Substitutions in a minibinder designed against a bacterial DUF302 domain-containing protein

Target sequence: MTMKKLLPLCAILLSASFSATASDGLIKYQSNYSVKETADRFEEIAKSKGLNLFARIDHQKNASKVDLELRPTEVIIFGNPKVGTPLMQCAQEVAIDLPQKVLVTEDSNKKVWLSYNDPNYLVERHAINGCDKVIQKISGVLSKLSEATVAKAK

Starting binder sequence: QEYETLEDFIKAKLKEQFPKDNDLFFLGFLVDEQADKLKDLSEEEAQKEAEKIIESLKDAKDLDEASDVMIDKYMN

Predicted structure:
Amino acid sequence: MTMKKLLPLCAILLSASFSATASDGLIKYQSNYSVKETADRFEEIAKSKGLNLFARIDHQKNASKVDLELRPTEVIIFGNPKVGTPLMQCAQEVAIDLPQKVLVTEDSNKKVWLSYNDPNYLVERHAINGCDKVIQKISGVLSKLSEATVAKAK
Amino acid sequence: QEYETLEDFIKAKLKEQFPKDNDLFFLGFLVDEQADKLKDLSEEEAQKEAEKIIESLKDAKDLDEASDVMIDKYMN
């Protein structure tokens, strides 16, 4: 008759910690705008913050040129040596992942996303050590540009 | 009081301190991040905290040093 005295504590399972899961190496922001509008807003905001726009690639338009269908998909490649060089000083090979870029997509549910490589993914991939302030600076650039880009007007 | 936001006030003062720099780069983004933490304060309290930020950066010789001070003092 030594049974069921242990089951009550399982209710604490509901209070299981919710950690931000390591994503697929991407940080994502849902946008309130179309893919084109989100990309236009990102360019304007990045320029206003002193960042150069190196390329804007419309993958959907490119796919249509070869008669393939693709949901709206755009990449904006941007940067400034003042921003990118400190990260390459930490680990030269990070240059393969630079300049920084954002991805703007519409998913199958018609939701629009602004995404970028998680700086912690770059730290892990390139075995970066001892550059915490540089990573914090890069993360601030990406997060603030993204927040401003997707913010609702009002 | 001709600044629309607290971050605009802080950035204007920092641009006066670093007049040869056209853009604040990292420092500007760090200010925006810190200003978010102050958005729920009263106007008077937020102004006082903004002035503390400006004072803490007064001895920085360039944008990189100021950015490092911002991180060391206000960012964990």

The target site was rich in lysine. It comprised the stretch from Lys47 to Leu51, a patch formed by Asn80, Lys82 and Val83, and a helical surface carrying Lys133, Gln136, Lys137, Ile138, Gly140, Val141 and Lys144. All structures and binding outcomes came from computational prediction, and none was measured.

Each trial modified the best design so far, termed the baseline. The first baseline, the 76-residue starting binder, had no reliably predicted position on the target. Residues below belong to the binder unless marked as the target's.

Trial 1. Lys11→Arg/Asp23→Glu/Gly28→Ser altered helix 1, a loop and helix 2, respectively, at positions with no assignable contacts. Predicted engagement of the target waned. The variant could not be placed reliably either, so no structural explanation was available.

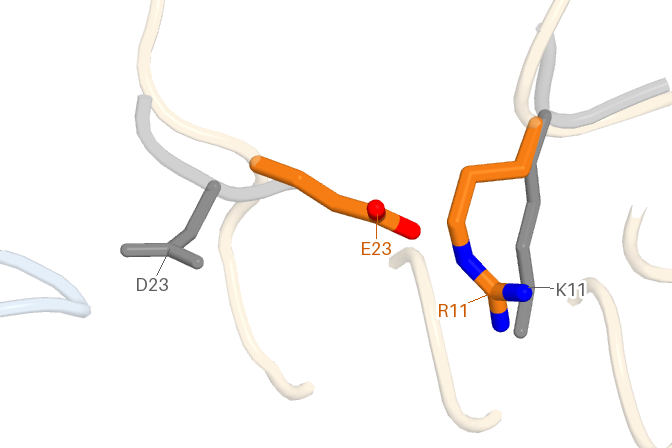
Asp23→Glu and Lys11→Arg, with the old binder overlaid on the new pose, old side chains in gray and new ones in orange; target residues, blue in close-ups, are too distant to appear. Throughout, dashed lines are the polar contacts of just the one model drawn; the text goes by what most predictions agree on, which may be fewer bonds.

Trial 2. Glu4→Asp/Gly28→Ser/Glu43→Ile shortened a loop acid, added a hydroxyl side chain to helix 2 and removed a charge from helix 3. The computed verdict was a loss. The binding mode remained undefined, leaving the cause unknown.

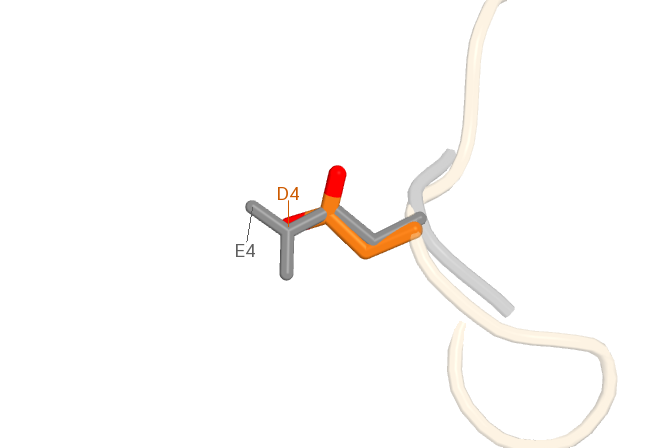
Glu4→Asp, with the old binder overlaid on the new pose and no target residue near enough to draw.

Trial 3. Phe29→Met/Asp68→Thr/Ile71→Val replaced an aromatic ring in helix 2 and, in helix 4, removed an acid and trimmed a hydrophobic side chain. With these included, the binder was expected to underperform the baseline. Neither design offered dependable contacts to compare.

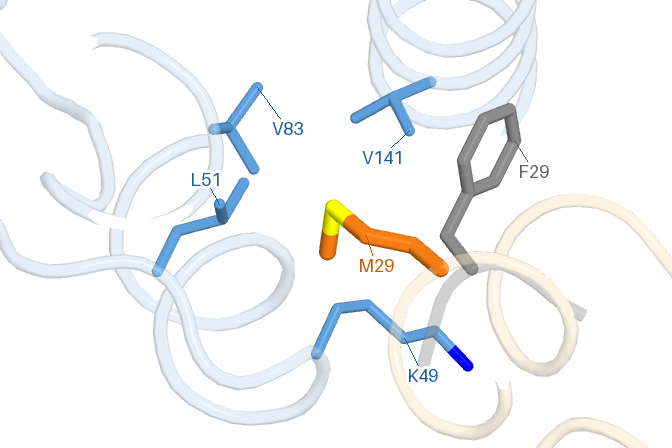
Phe29→Met near target Lys49, Leu51, Val83 and Val141, with the old binder overlaid on the new pose.

Trial 4. Phe26→Ser/Leu38→Met/Asp64→Lys changed two hydrophobic residues in helix 2 and reversed a charge in helix 4. Relative to the baseline, predicted affinity was lowered. Added positive charge may have suited the lysine-rich site poorly, but no trustworthy pose supported that inference.

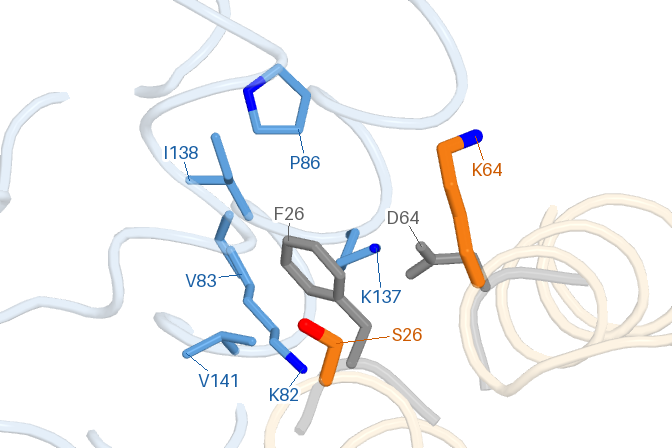
Phe26→Ser and Asp64→Lys with target Lys82, Val83, Lys137 and Val141.

Trial 5. Asp64→Glu/Asp68→Tyr/Ile71→Lys fell entirely within helix 4, where no contacts had been established. Modelled engagement weakened. Placement was again too uncertain to explain the result, and the starting design remained the baseline.

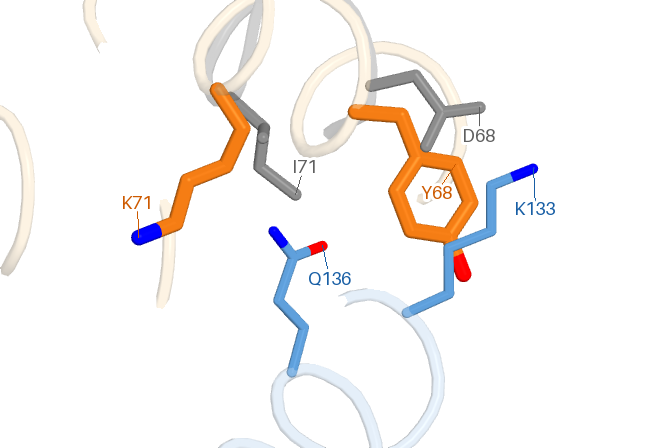
Ile71→Lys and Asp68→Tyr near target Lys133 and Gln136, with the old binder overlaid on the new pose.

Trial 6. Gly28→Ser/Asp40→Asn/Met70→Tyr affected helix 2, a loop and helix 4, all without defined partners. The verdict was a large predicted gain, and all three substitutions entered the baseline. A well-defined pose emerged, with Ser28 against target Lys49 and no consistent target contact for Asn40 or Tyr70. Replacing flexible glycine may have steadied helix 2 while adding a small contact surface. However, Gly28→Ser had also appeared in the losing trials 1 and 2, so the gain could be assigned only to the combination.

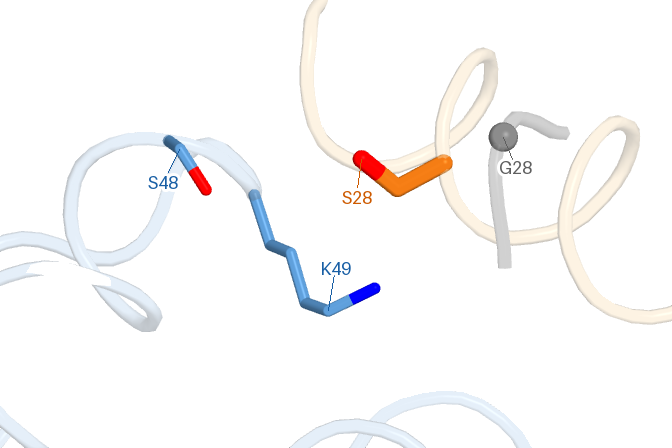
Gly28→Ser with target Ser48 and Lys49.

Trial 7. In Thr5→Ser/Leu24→Ile/Ser28→Asn, the original Leu24 had rested on target Gly50 and Ser28 on target Lys49, while loop residue Thr5 had no regular partner. With this set, the binder was predicted to fall far short of the baseline. Ile24 and Asn28 kept the same partners, and Glu33 and Ser67 gained polar contacts with target Lys144 and Lys137, respectively. Target Lys137, however, lost its packing with Phe25 and its hydrogen bond to the Asp64 backbone, suggesting that modest changes in shape had disturbed the wider interface.

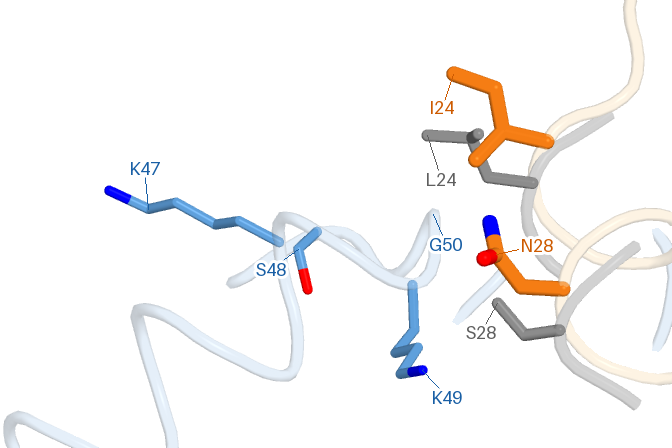
Leu24→Ile and Ser28→Asn with target Lys47, Ser48, Lys49 and Gly50.

Trial 8. Leu24→Ser/Phe29→Ile/Asp68→Glu changed residues on both contacting helices. Leu24 had covered target Gly50, Phe29 had lain against target Lys137 and Val141, and Asp68 had touched target Lys133 while forming a salt bridge with target Lys137. Predicted affinity was greatly lowered. The pose became uncertain, perhaps because the smaller side chains at 24 and 29 buried less hydrophobic surface, although the longer acid could also have contributed.

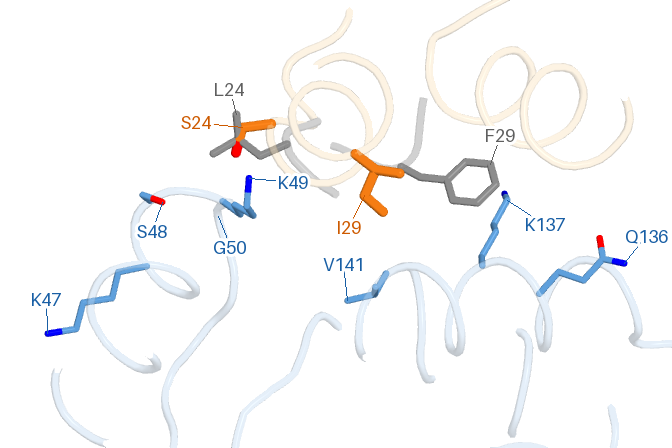
Phe29→Ile and Leu24→Ser with target Lys49, Gly50, Lys137 and Val141.

Trial 9. Ser28→Gly/Tyr70→Phe/Met75→Lys removed the side chain beside target Lys49, the hydroxyl of noncontacting Tyr70 and a methionine that grazed target Gln136. Computed engagement waned sharply. The binder could no longer be placed with confidence. This was consistent with a role for Ser28, but the accompanying substitutions prevented a clean test.

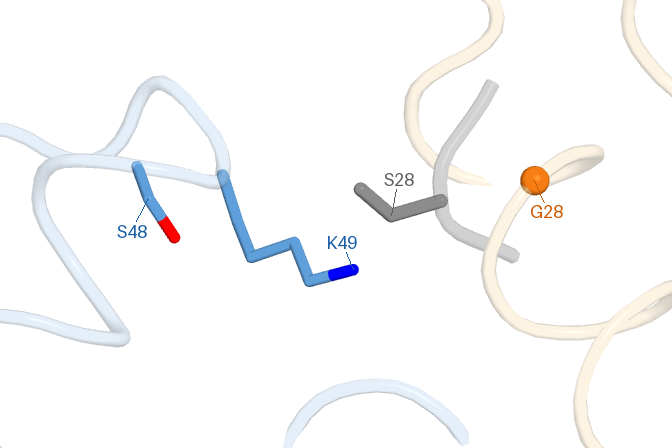
Ser28→Gly with target Ser48 and Lys49.

Trial 10. Ser28→Trp/Ser67→Tyr/Asp68→Tyr put aromatic rings where Ser28 had met target Lys49, Ser67 target Lys137, and Asp68 target Lys133 and Lys137. The modelled verdict was a large loss. Trp28 reached target Lys49, Lys144 and Ala148, and Tyr67 hydrogen-bonded to the backbone of target Lys137, but the salt bridge at 68 disappeared. The pose shifted, taking Leu24 off target Gly50 and Phe25 off target Val83 and Lys137. The added bulk probably forced a poorer fit despite the new contacts.

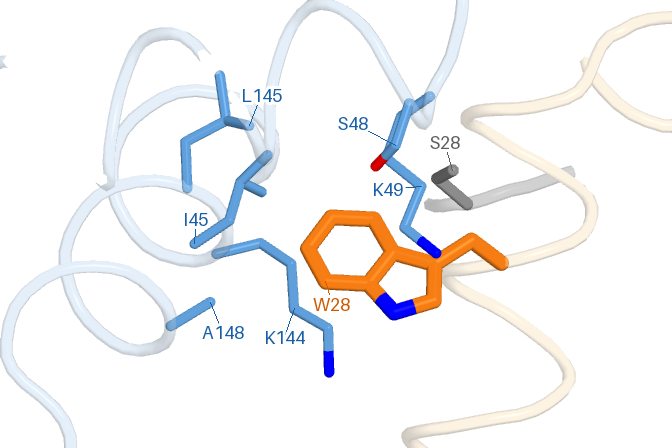
Ser28→Trp with target Lys49, Lys144, Leu145 and Ala148.

Trial 11. Leu24→Glu/Asp64→Glu/Asp72→Lys replaced the leucine on target Gly50 and the aspartates paired with target Lys137 and Lys133, respectively. Carrying these, the binder was expected to underperform the baseline by a wide margin. Glu24 and Glu64 only brushed the target, and Lys72 made no lasting contact, although Ser67 gained a hydrogen bond to target Lys137. Loss of both salt bridges was a plausible cause, and keeping the charge at 64 had not been enough to keep its interactions.

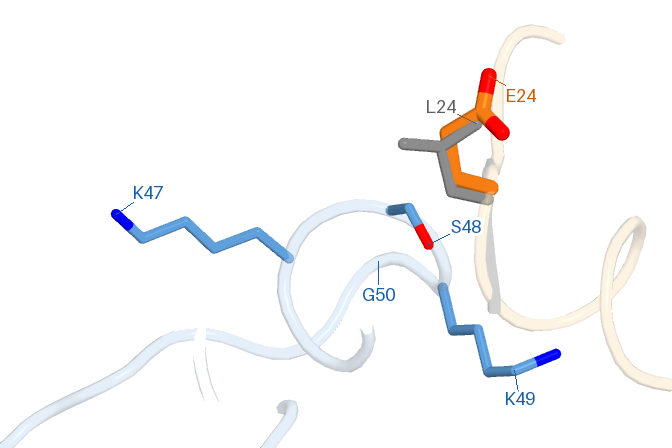
Leu24→Glu with target Lys47, Ser48, Lys49 and Gly50.

Trial 12. Ser28→Asn/Met75→Lys/Asn76→Gln changed the serine on target Lys49 and the two C-terminal residues, which lightly touched target Gln136. Predicted affinity was lower than that of the baseline. Asn28 and Lys75 retained their contacts, whereas Gln76 did not. As in trial 7, which shared Asn28, target Lys137 traded its hydrogen bond with the Asp64 backbone for one with Ser67, possibly reflecting a less favorable seating of helix 4.

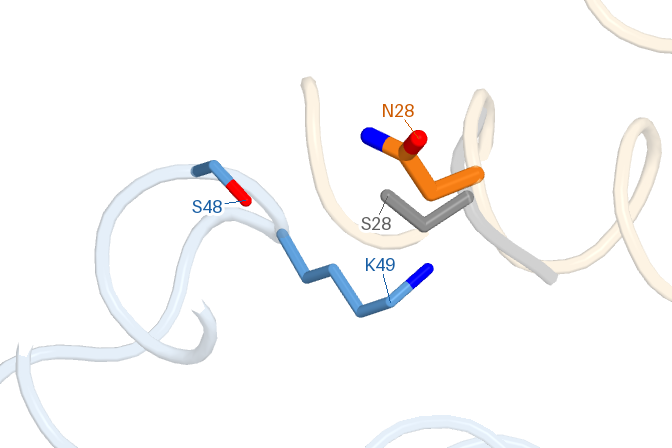
Ser28→Asn with target Ser48 and Lys49.

Trial 13. Glu2→Asp/Asp23→Glu/Lys37→Leu lengthened the loop acid that formed a salt bridge with target Lys82; Glu2 and Lys37 had no persistent target contacts. Predicted engagement intensified, and all three substitutions were carried forward. Glu23 kept the salt bridge, lay along target Lys82 and hydrogen-bonded to target Asn80, while Phe26 gained contact with target Val83. Asp2 and Leu37 stayed outside the interface. The longer reach of glutamate was thus the likeliest explanation, although it was not isolated and had not rescued the poorly placed binder of trial 1.

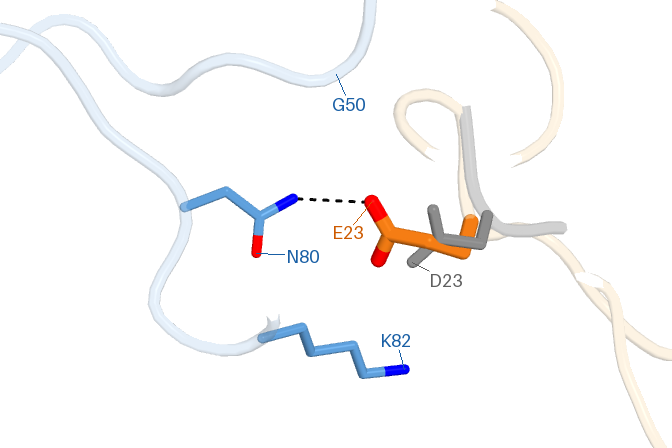
Asp23→Glu with target Gly50, Asn80 and Lys82.

Trial 14. Phe26→Ser/Asp68→Leu/Met75→Leu replaced the ring against target Val83 and Lys137, an acid paired with target Lys137, and the methionine near target Gln136. The verdict was a large computed loss. Ser26 and Ser67 hydrogen-bonded to target Lys137, Leu68 retained only packing with target Lys133, and Leu75 remained peripheral. Hydrogen bonds made by Glu23 and by the backbones of Phe25 and Asp64 vanished. The new polar contacts apparently could not compensate for the missing ring and charge.

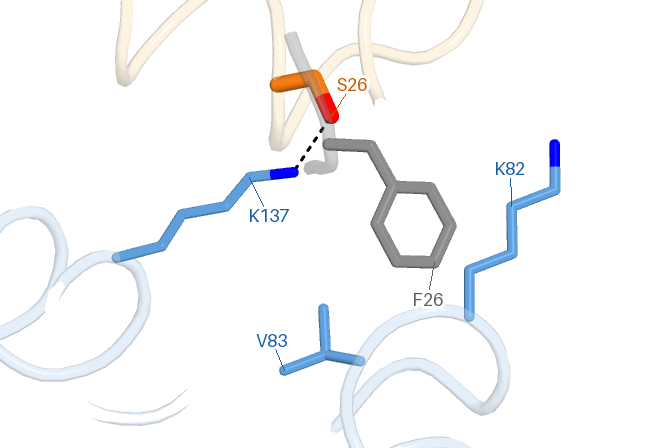
Phe26→Ser with target Lys82, Val83 and Lys137.

Trial 15. Glu23→Val/Ile71→Trp/Met75→Val removed the acid engaging target Asn80 and Lys82, enlarged the residue nestled against target Lys133, Gln136 and Lys137, and shortened peripheral Met75. With these present, the binder was predicted to bind far more weakly than the baseline. No reliable pose remained. Valine's inability to form a salt bridge and crowding by tryptophan were both possible causes.

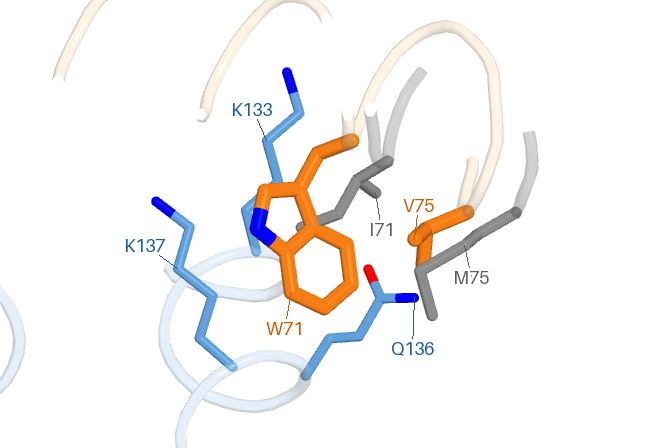
Ile71→Trp and Met75→Val near target Lys133, Gln136 and Lys137, with the variant overlaid on the earlier design's pose.

Trial 16. Glu23→Asp/Phe26→Leu/Tyr70→Leu shortened the acid at target Asn80 and Lys82, replaced the ring on target Val83 and Lys137, and changed noncontacting Tyr70. Modelled affinity was lowered. Asp23 scarcely reached target Lys82, and Leu26 only skimmed target Lys137, whose hydrogen bond again moved from Asp64 to Ser67. Leu70 had no regular partner. The result suggested that reach mattered at 23, 26 or both.

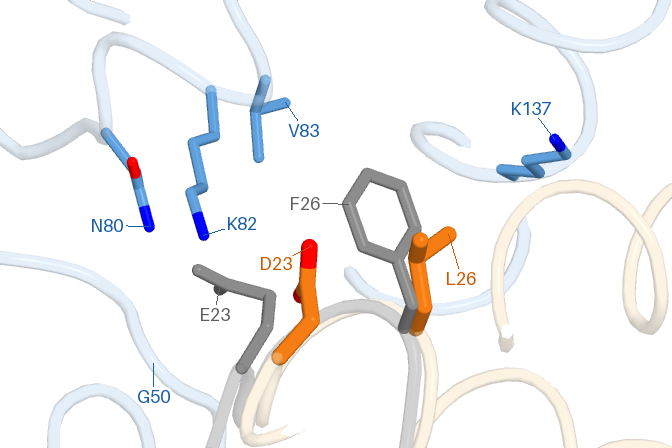
Glu23→Asp and Phe26→Leu with target Asn80, Lys82, Val83 and Lys137.

Trial 17. Leu24→Lys/Phe26→Tyr/Asp72→Gly altered the residues lying on target Gly50, lying on target Val83 and Lys137, and pairing with target Lys133, respectively. Predicted engagement declined. Lys24 and Tyr26 preserved the packing, and new hydrogen bonds joined Tyr26 to the backbone of target Lys82 and Ser67 to target Lys137. Gly72 lost the salt bridge. That loss, together with added positive charge near target lysines, probably outweighed the new bonds.

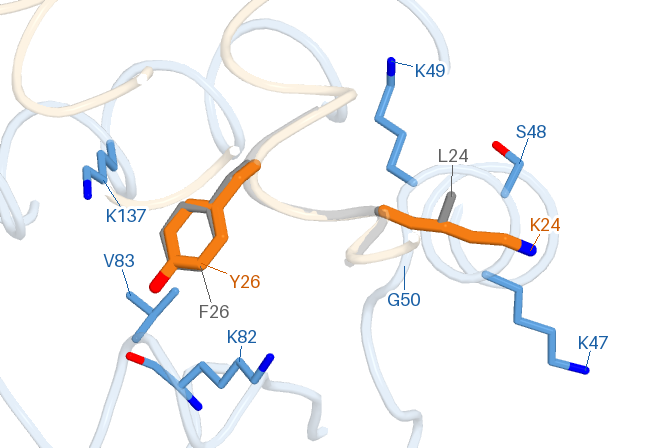
Phe26→Tyr and Leu24→Lys with target Gly50, Lys82, Val83 and Lys137.

Trial 18. Phe26→Tyr/Asp36→Glu/Ser67→Tyr enlarged two residues adjoining target Lys137 and lengthened the helix 2 acid paired with target Lys144. The predicted verdict was a large loss. The pose was too uncertain for contacts to explain it. Because Tyr26 had been accommodated in trial 17 and Tyr67 had accompanied a shifted pose in trial 10, crowding at 67 was a reasonable suspect, though Glu36 could not be excluded.

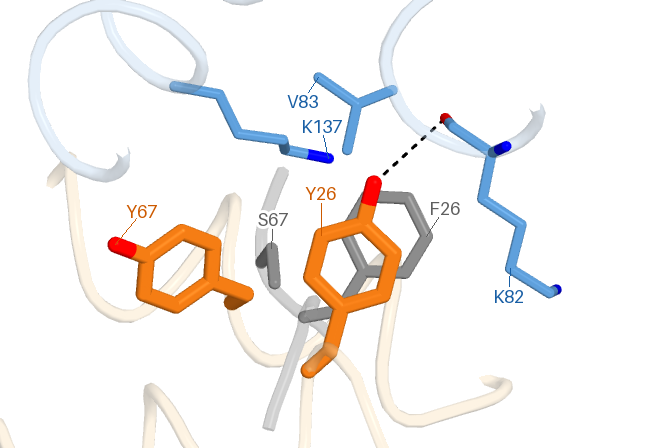
Phe26→Tyr and Ser67→Tyr with target Lys82, Val83 and Lys137.

The best design overall came from trial 13 and carried Glu2→Asp/Asp23→Glu/Gly28→Ser/Lys37→Leu/Asp40→Asn/Met70→Tyr. Its interface was confidently modelled, and it was predicted to bind far better than the starting design.

Final binder sequence: QDYETLEDFIKAKLKEQFPKDNELFFLSFLVDEQADLLKNLSEEEAQKEAEKIIESLKDAKDLDEASDVYIDKYMN

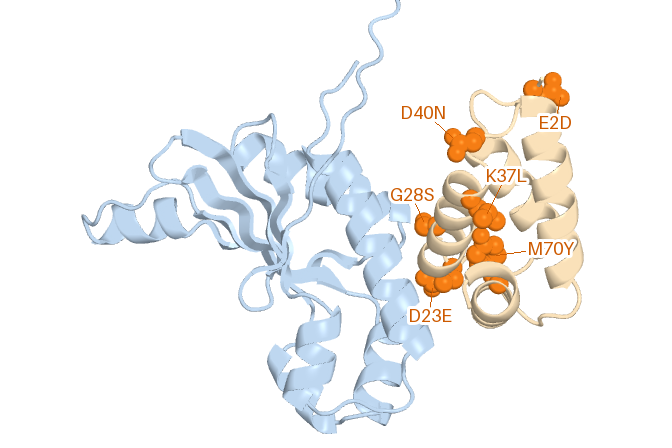
The whole final complex, with the target in pale blue, the binder in pale orange and side chains that differ from the start as orange spheres.

The predictions favored a hydrophobic center surrounded by acids matched to the target's lysines. On helix 2, Phe25 contacted target Leu51, Val83, Lys137, Ile138 and Val141 and formed a backbone-to-backbone hydrogen bond with target Lys49, although it was never varied. Phe26 and Phe29 extended this aromatic patch, Leu24 covered target Gly50, and Ile71 supplied packing from helix 4. Around them, Glu23 paired with target Lys82, Asp32 with target Lys49, Asp36 with target Lys144, Asp64 and Asp68 with target Lys137, and Asp72 with target Lys133.

Because substitutions always came in groups, individual preferences remained inferences. The models favored the longer glutamate at 23, aspartate at 36, 64, 68 and 72, phenylalanine at 26 and 29, medium-sized aliphatic residues at 24 and 71, and small serines at 28 and 67. They disfavored removing or reversing interface acids, shrinking the aromatic residues, putting polar or charged side chains at 24, and placing bulky rings at 28, 67 or 71, even where a variant gained a hydrogen bond in exchange.